Target: GNAT family N-acetyltransferase from a Paracoccaceae bacterium
Target sequence: MTNPDSSLMLKQATLYDQDKIYRWLACSDATPEMLGPPTFPDAPVPTYEEFCDDYNDEAFLDHGDFRLFLIVVDQEEIGAVSYFIRDQVAELDLWIASKHNWNKGYGSSALITAIGKLKREEKVDILIIRPSARNKRAVASYQKAGFEHYNPDKHDIPQWCLTENLDYEDAVVLVQFVNDPIL
Starting binder: SERRKELGDISYTLFYRANTLRAQIAKAGGGEREYLEAQLAEVEAEIDEVSALVQEAVAEELAERERQ

Co-folded model of the target and the binder:
Amino acid sequence: MTNPDSSLMLKQATLYDQDKIYRWLACSDATPEMLGPPTFPDAPVPTYEEFCDDYNDEAFLDHGDFRLFLIVVDQEEIGAVSYFIRDQVAELDLWIASKHNWNKGYGSSALITAIGKLKREEKVDILIIRPSARNKRAVASYQKAGFEHYNPDKHDIPQWCLTENLDYEDAVVLVQFVNDPIL
Amino acid sequence: SERRKELGDISYTLFYRANTLRAQIAKAGGGEREYLEAQLAEVEAEIDEVSALVQEAVAEELAERERQ
Repeated sequence: MTNPDSSLMLKQATLYDQDKIYRWLACSDATPEMLGPPTFPDAPVPTYEEFCDDYNDEAFLDHGDFRLFLIVVDQEEIGAVSYFIRDQVAELDLWIASKHNWNKGYGSSALITAIGKLKREEKVDILIIRPSARNKRAVASYQKAGFEHYNPDKHDIPQWCLTENLDYEDAVVLVQFVNDPIL
Repeated sequence: SERRKELGDISYTLFYRANTLRAQIAKAGGGEREYLEAQLAEVEAEIDEVSALVQEAVAEELAERERQ
């Protein structure tokens, strides 16, 4: 069980971290749970060139619409979290590099930490994350961080959140409103 | 850079081999498993070497930018 006093921090990723992040994404025991056949044939493991096109030099800047951070727990780098801001919406993405770090609340804690940073430093109204519906563990973890399933009767979000750049054929949209009261 | 692209292509090839070995190890037992684990250890050592070369290439590119 994750201790609330655990030292979970976000550290700005730099270009020196690019290869490590690629290795975490593409070559860990967690990789099959997010990418590639048999479970995720629609989201193949990227080639280096494909990864670097997405995670280019601009992706490692300490400013701008896209930010990428290493997740550090007790001085160990365990994964990455990113956000991309468009139209006052932040889309988050998250991965924990190794399965031995799963089920300890680190994913939820990293999201909560990133959201706190967003609230302090950026002008955003809406937070989204768009995992595969197949990834029930991730969905549950994101709900623990305050996200809920998009409901068109209840939530008004930009159309691109529903239609553009979905990583998975069965992607679900989970939403959180920055100023919603938590009861 | 061309060096980073070459090293990255090597990394992808090694990652594919490592991932394939991990899938095989998950289904294997006994001596076959030990053999596959030794092969994975060799691939992981190669990955570590390539990662070090990538870090060197990145450091050189950043140093060159500082000189500009």

Every structure and every binding outcome described here is computed by structure prediction; none has been measured.

## Step 1: V58Q

What happens when V58, on the binder's helix 2, becomes glutamine? The change ranks far worse, and the starting design remains the baseline. In that design V58 packs against the target's L15 and Y16. With Q58, the model no longer settles on a placement of the binder that it trusts, so there are no dependable new contacts to read. A likely reason is polarity: glutamine brings an amide to a spot where valine offers a purely greasy surface.

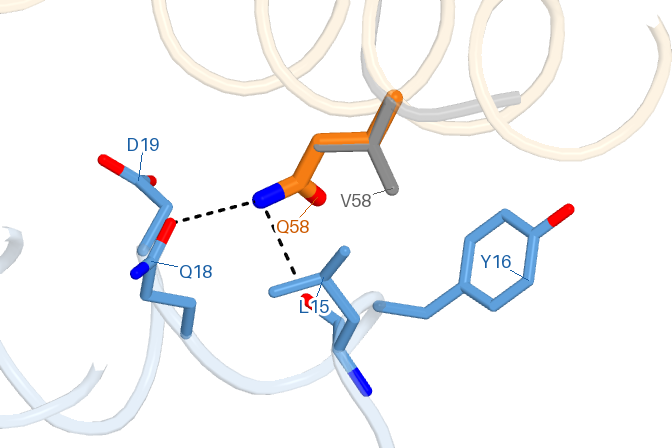
Close-up of V58Q, with the old side chain in gray, the new one in orange and the target's L15, Y16, Q18 and D19 in blue. Here and below, any dashes link polar atoms that lie close in one sampled model; only those that persist from model to model count as bonds in the text.

## Step 2: R4K and R65K

Can lysine stand in for arginine at two places at once, R4 on helix 1 and R65 on helix 2? The pair ranks far worse than the baseline, which is kept. Before the change, R4 hydrogen-bonds to the target's Q18 and R65 forms a salt bridge with the target's D57. Afterwards, neither lysine has a reliably predicted position. Both swaps keep the positive charge, so charge alone probably isn't enough; arginine's larger, flatter head group may matter. Which of the two changes does the harm can't be told.

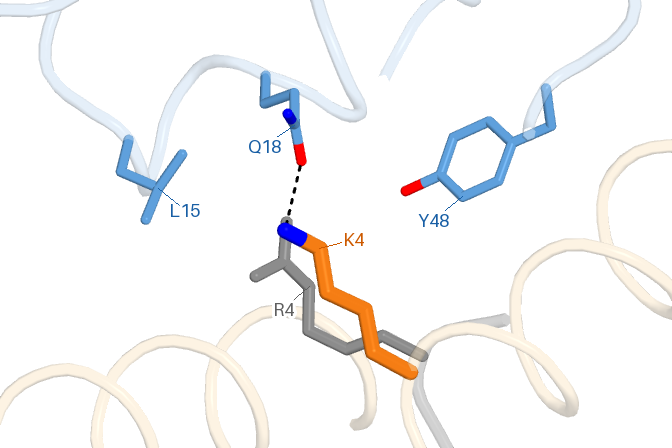
Close-up of R4K, with the target's L15, Q18 and Y48 drawn.

## Step 3: I47G and L62F

What if helix 2 loses a side chain at I47 and gains an aromatic ring at L62? This combination ranks far worse, so neither change is carried forward. In the baseline, I47 packs on the target's R23, while L62 covers L15 and Y16. The model finds no trustworthy arrangement for the double variant. Glycine has no side chain to pack with and phenylalanine is bulkier than leucine, so either change could plausibly be at fault, and the result doesn't separate them.

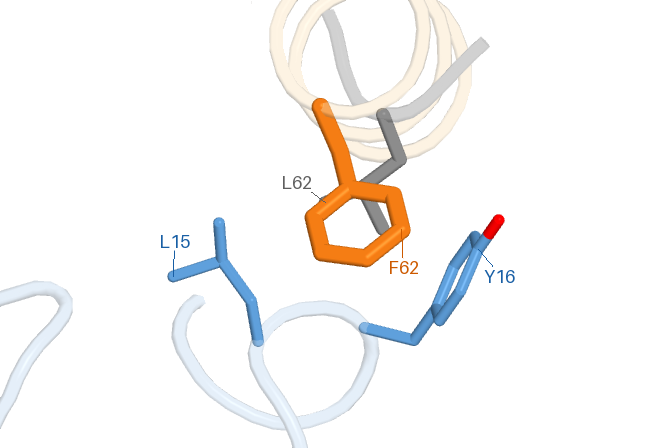
Close-up of L62F, the variant laid onto the earlier design's pose, with the target's L15 and Y16 drawn.

## Step 4: E44K and R65F

How does the design respond when two charged residues of helix 2 change character, E44 to lysine and R65 to phenylalanine? It ranks far worse, and the baseline stands. E44 only grazes the target's R23, whereas R65 makes the salt bridge to D57. The variant's predicted pose is too uncertain to show what replaces them. Charge offers a reasonable inference: lysine would put a positive group near the positive R23, and phenylalanine can't pair with D57. The two effects remain tangled together.

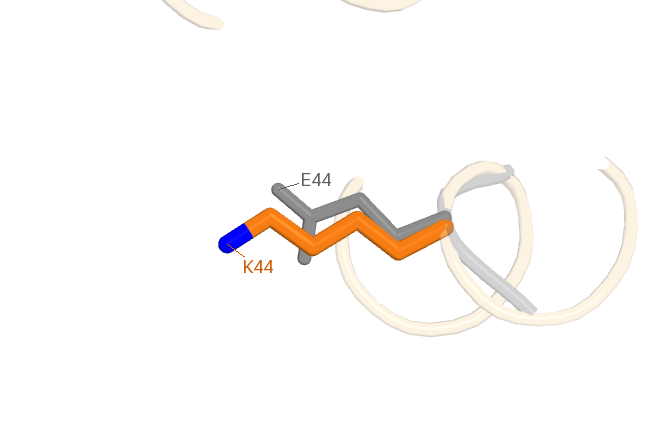
Close-up of E44K, the variant laid onto the earlier design's pose, with no target residue near enough to be drawn.

## Step 5: F15Q and A59M

What does the design make of glutamine at F15, on helix 1, together with methionine at A59, on helix 2? Again the ranking falls far below the baseline, which is left unchanged. F15 begins with a broad set of contacts, packing on the target's Y22, R23, A26 and C27; A59 has only slight contact with Y16. Neither new residue is placed with confidence. Swapping an aromatic ring for a polar chain probably costs greasy contact, but the larger residue at 59 changes too, so the blame can't be assigned.

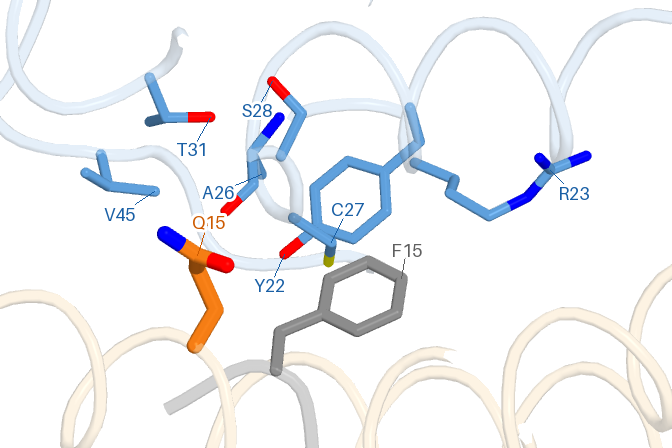
Close-up of F15Q, with the target's Y22, R23, A26, C27, S28, T31 and V45 drawn.

## Step 6: L53K

Does it matter if L53, a helix 2 residue with no steady contact to the target, becomes lysine? It does: the change ranks better, and the design carrying K53 becomes the new baseline. K53 makes no steady contact with the target either. The one gain appears elsewhere, where the binder's R22, on helix 1, now packs on the target's C27. The contacts don't explain how a change at 53 brings this about, or whether that gain accounts for the better ranking.

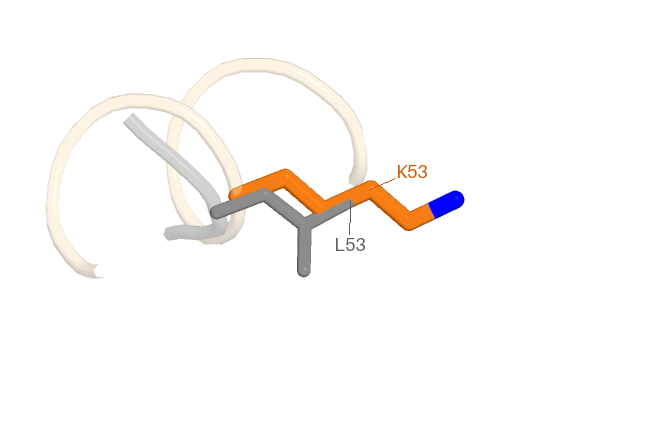
Close-up of L53K, with no target residue near enough to be drawn.

## Step 7: F15H and E44D

Would histidine, a smaller and more polar ring, serve at F15 if E44 is also shortened to aspartate? The two changes together rank far worse, and the baseline with K53 continues. F15 still packs on the target's Y22, R23, A26 and C27 in that baseline, and E44 still only brushes R23. Once both are changed, the predicted pose can't be relied on. E44D keeps its negative charge, which makes the loss of a large greasy ring the more tempting explanation, though the pair doesn't prove it.

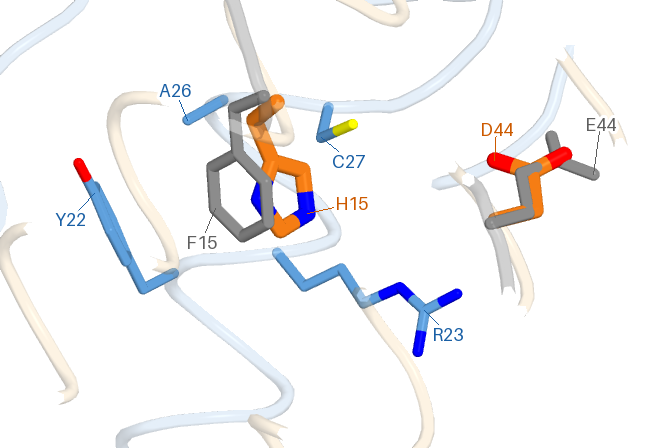
Close-up of F15H and E44D, the variant laid onto the earlier design's pose, with the target's Y22, R23, A26 and C27 drawn.

## Step 8: L62E

What if L62, near the end of helix 2, carries a negative charge instead of a greasy side chain? Glutamate here ranks far worse, and leucine stays. L62 packs on the target's L15 and Y16, and no confident placement survives the swap. This is a single change, so the loss belongs to it. The likely reason is that a charged group is poorly matched to the greasy contact that leucine makes with L15.

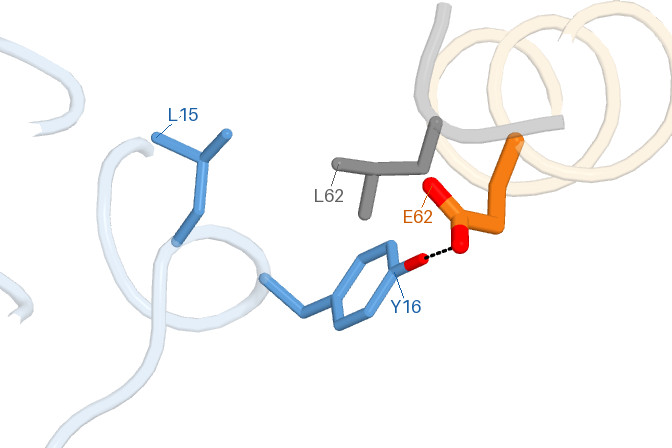
Close-up of L62E, with the target's L15 and Y16 drawn.

## Step 9: L62F

If a charge is one test of L62, what about a side chain that stays greasy but grows larger? Phenylalanine on its own also ranks far worse, and the baseline keeps its leucine. The contacts at stake are the same, L15 and Y16 of the target, and the model again can't commit to a pose. Since phenylalanine is nonpolar, greasiness alone evidently doesn't satisfy this position; the ring's size or shape is the probable problem.

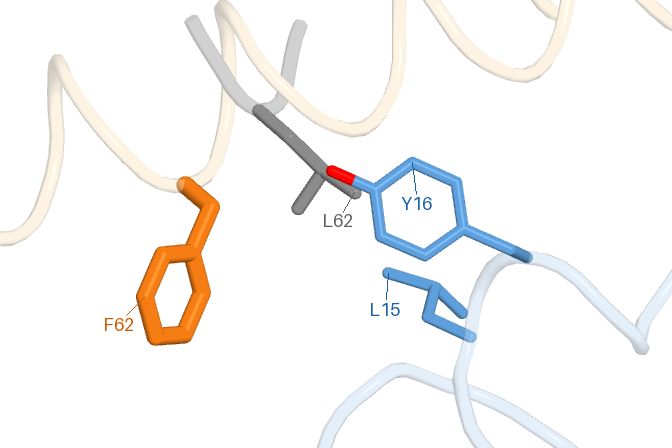
Close-up of L62F, with the target's L15 and Y16 drawn.

## Step 10: A59F

A59 lies on helix 2 and makes only slight contact with the target's Y16, so could a large aromatic ring there pick up more? The prediction says no: A59F ranks far worse, and alanine is retained. Rather than showing new packing on Y16, the model loses its confident pose altogether. Phenylalanine is much bigger than alanine, so crowding between the two partners is a fair guess.

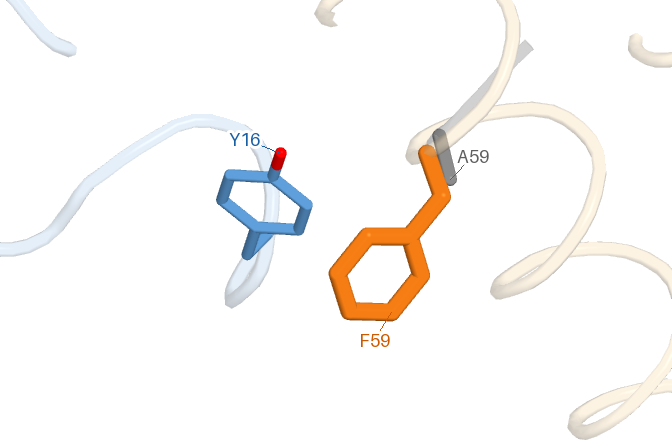
Close-up of A59F, with the target's Y16 drawn.

## Step 11: S1N and Y12K

What becomes of the design when S1, in the loop at the start of the chain, turns to asparagine and Y12, on helix 1, turns to lysine? It ranks far worse, and both changes are dropped. S1 has no steady contact with the target, but Y12 packs on P46 and T47 in one of the target's loops. No reliable pose remains to compare. Losing the aromatic ring at 12 is the likelier cause, given what each residue touches, yet the two were changed together.

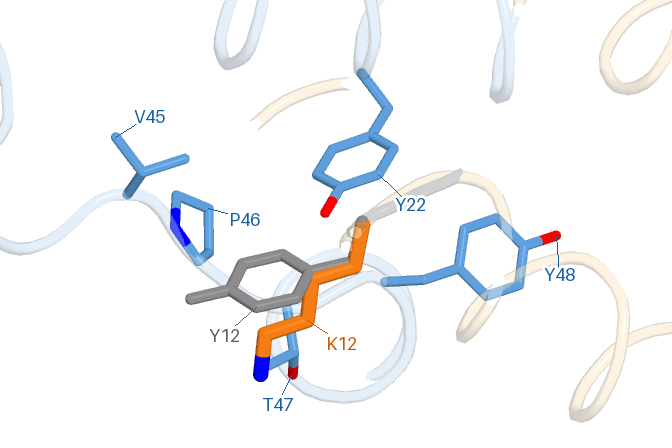
Close-up of Y12K, the variant laid onto the earlier design's pose, with the target's Y22, V45, P46, T47 and Y48 drawn.

## Step 12: Y12L and N19K

Can helix 1 manage with leucine at Y12 and lysine at N19? The pair ranks far worse, leaving the baseline as it was. This time the model does offer contacts, but in a different pose. L12 has left P46 and T47 and just reaches the target's R23. N19 had used its side chain to hydrogen-bond to the backbone of A26; K19 instead hydrogen-bonds to Q18 and forms a salt bridge with D19. A new salt bridge evidently doesn't make up for the altered fit, and the share of each change is unclear.

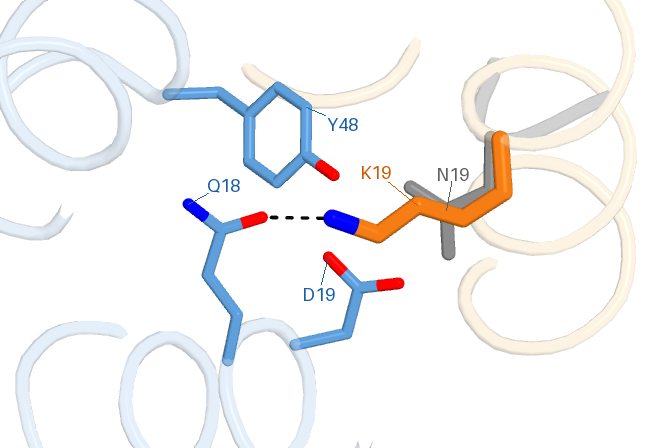
Close-up of N19K, the old binder laid onto the new pose, with the target's Q18, D19 and Y48 drawn.

## Step 13: I47M

Is methionine, another greasy side chain, an acceptable substitute for I47 on helix 2? By the prediction it isn't: the change ranks far worse, and isoleucine stays. I47 packs on the target's R23, and with M47 that contact can't be confirmed because the pose is no longer dependable. Polarity hardly differs between the two, so the cause may lie in methionine's longer, unbranched shape. The contacts alone don't settle it.

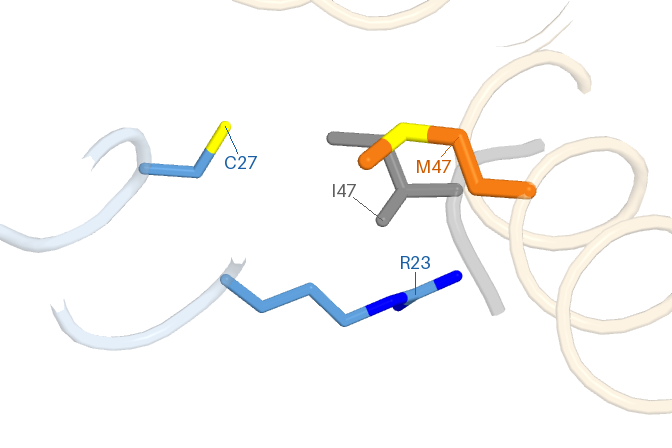
Close-up of I47M, with the target's R23 and C27 drawn.

## Step 14: N19K

What does lysine do at N19 when nothing else changes? It ranks far worse, so this change is harmful by itself in the predictions, and asparagine is kept. The binder shifts to a different pose, in which K19 has only a faint contact with the target's D19 and the hydrogen bond to the backbone of A26 is gone. Lysine is longer than asparagine and charged, which probably makes it a poor replacement in the original arrangement.

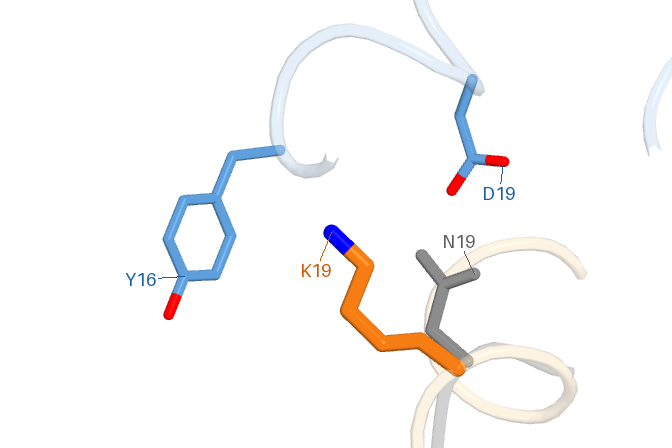
Close-up of N19K, the old binder laid onto the new pose, with the target's Y16 and D19 drawn.

## Step 15: E49R and A57V

Neither E49 nor A57, both on helix 2, steadily touches the target; what follows if they become arginine and valine? The pair ranks far better, and both changes join K53 in the new baseline. R49 and V57 don't touch the target steadily either. The differences lie elsewhere: the binder's R4 gives up a hydrogen bond to the target's Y48 and gains a salt bridge with D57, while the binder's E61 now sits near D57, a clash of like charges. The salt bridge may help, but the contacts don't show how these changes produce it, or which one matters.

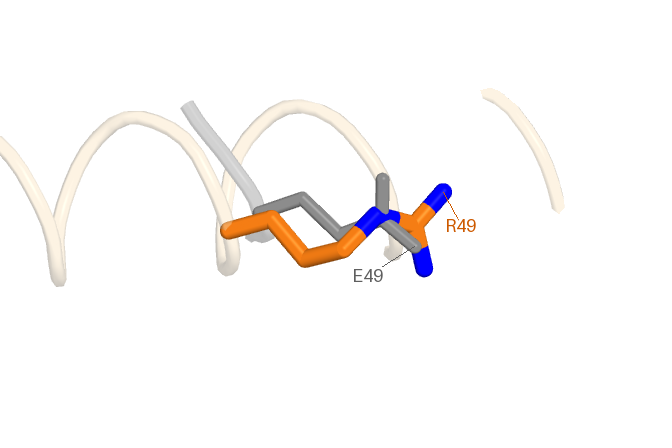
Close-up of E49R, with no target residue near enough to be drawn.

## Step 16: N19D and V58A

On this improved baseline, how do aspartate at N19 and alanine at V58 fare? Together they rank far worse, and neither is adopted. N19 supplies the hydrogen bond to the backbone of A26, and V58 packs on L15 and Y16. The double variant has no pose worth trusting. Aspartate adds a negative charge and alanine offers less greasy surface, so both are plausible culprits that this step can't tell apart.

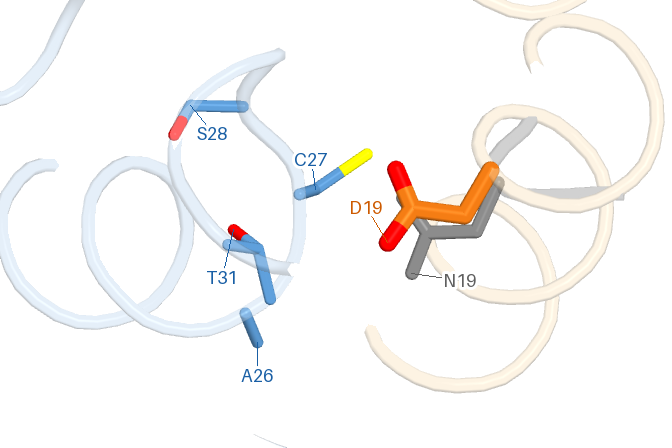
Close-up of N19D, the variant laid onto the earlier design's pose, with the target's A26, C27, S28 and T31 drawn.

## Step 17: F15H and I47L

What if F15 becomes histidine while I47 becomes leucine, its close relative? The result ranks far worse, and the baseline is untouched. F15 packs on Y22, R23, A26 and C27, and I47 packs on R23, so both changes fall on the surface facing the target's R23. The model can't place the variant confidently. Histidine's more polar ring is one possible reason, but the change at 47 may contribute as well.

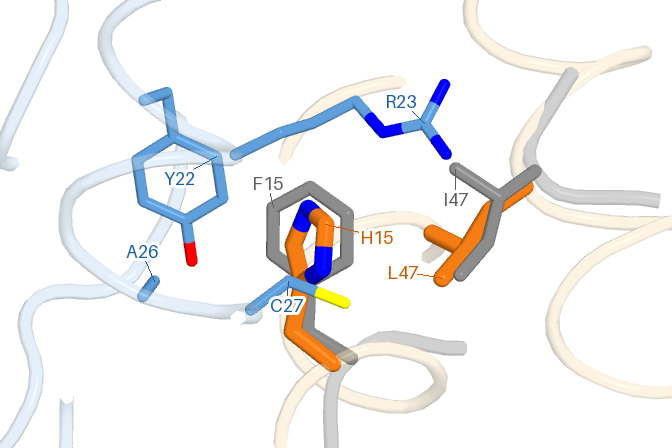
Close-up of F15H and I47L, with the target's Y22, R23, A26 and C27 drawn.

## Which design comes out best?

The best-ranked design is the starting binder with L53K, E49R and A57V, and it ranks far better than the start. Its predicted pose is confident.

Final binder: SERRKELGDISYTLFYRANTLRAQIAKAGGGEREYLEAQLAEVEAEIDRVSAKVQEVVAEELAERERQ

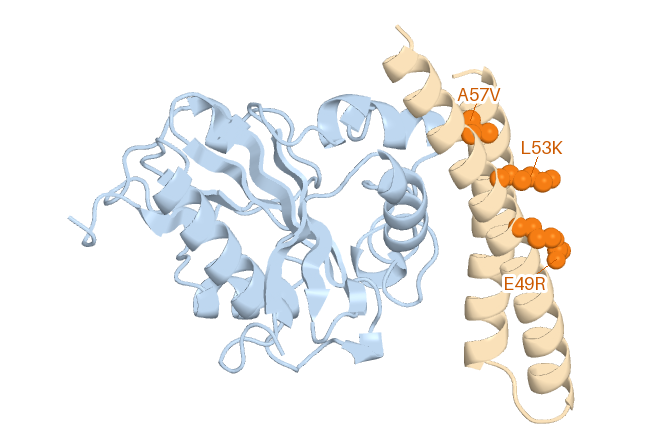
The whole final complex, with the target in pale blue, the binder in pale orange and the side chains that differ from the start as orange spheres.

## What does this target want from a binder?

The predictions favor a greasy, closely fitted contact with the target's L15 and Y16. Valine at 58 and leucine at 62 provide it. Glutamine at 58 fails alone, as do glutamate and phenylalanine at 62, so both polarity and bulk look risky. Alanine at 59 should stay small: phenylalanine fails there by itself.

Around the target's Y22, R23, A26 and C27, the predictions favor phenylalanine at 15 and isoleucine at 47. Even methionine fails alone at 47. The case for phenylalanine is less certain, because glutamine and histidine were only tried alongside other changes. The same caution applies to tyrosine at 12, which packs on P46 and T47. Asparagine at 19, bonded to the backbone of A26, is better supported, since lysine fails there on its own.

Charge should be matched to the target. D48 pairs with R23, while R4 and R65 pair with D57 in the final design. Replacing both arginines with lysine fails, though the two were never tested separately. D48 itself was never changed, and neither were S51, V54 and Q55, which also contact the target, so their importance is inferred from contacts alone.

What should a designer avoid? Chiefly, disturbing residues that already fit: every change tried at a residue packed on or bonded to the target ranks far worse, alone or in company. The gains come from L53K, and from E49R with A57V, at positions without steady target contact. Such places are worth exploring, even though the contacts don't fully explain why these changes help.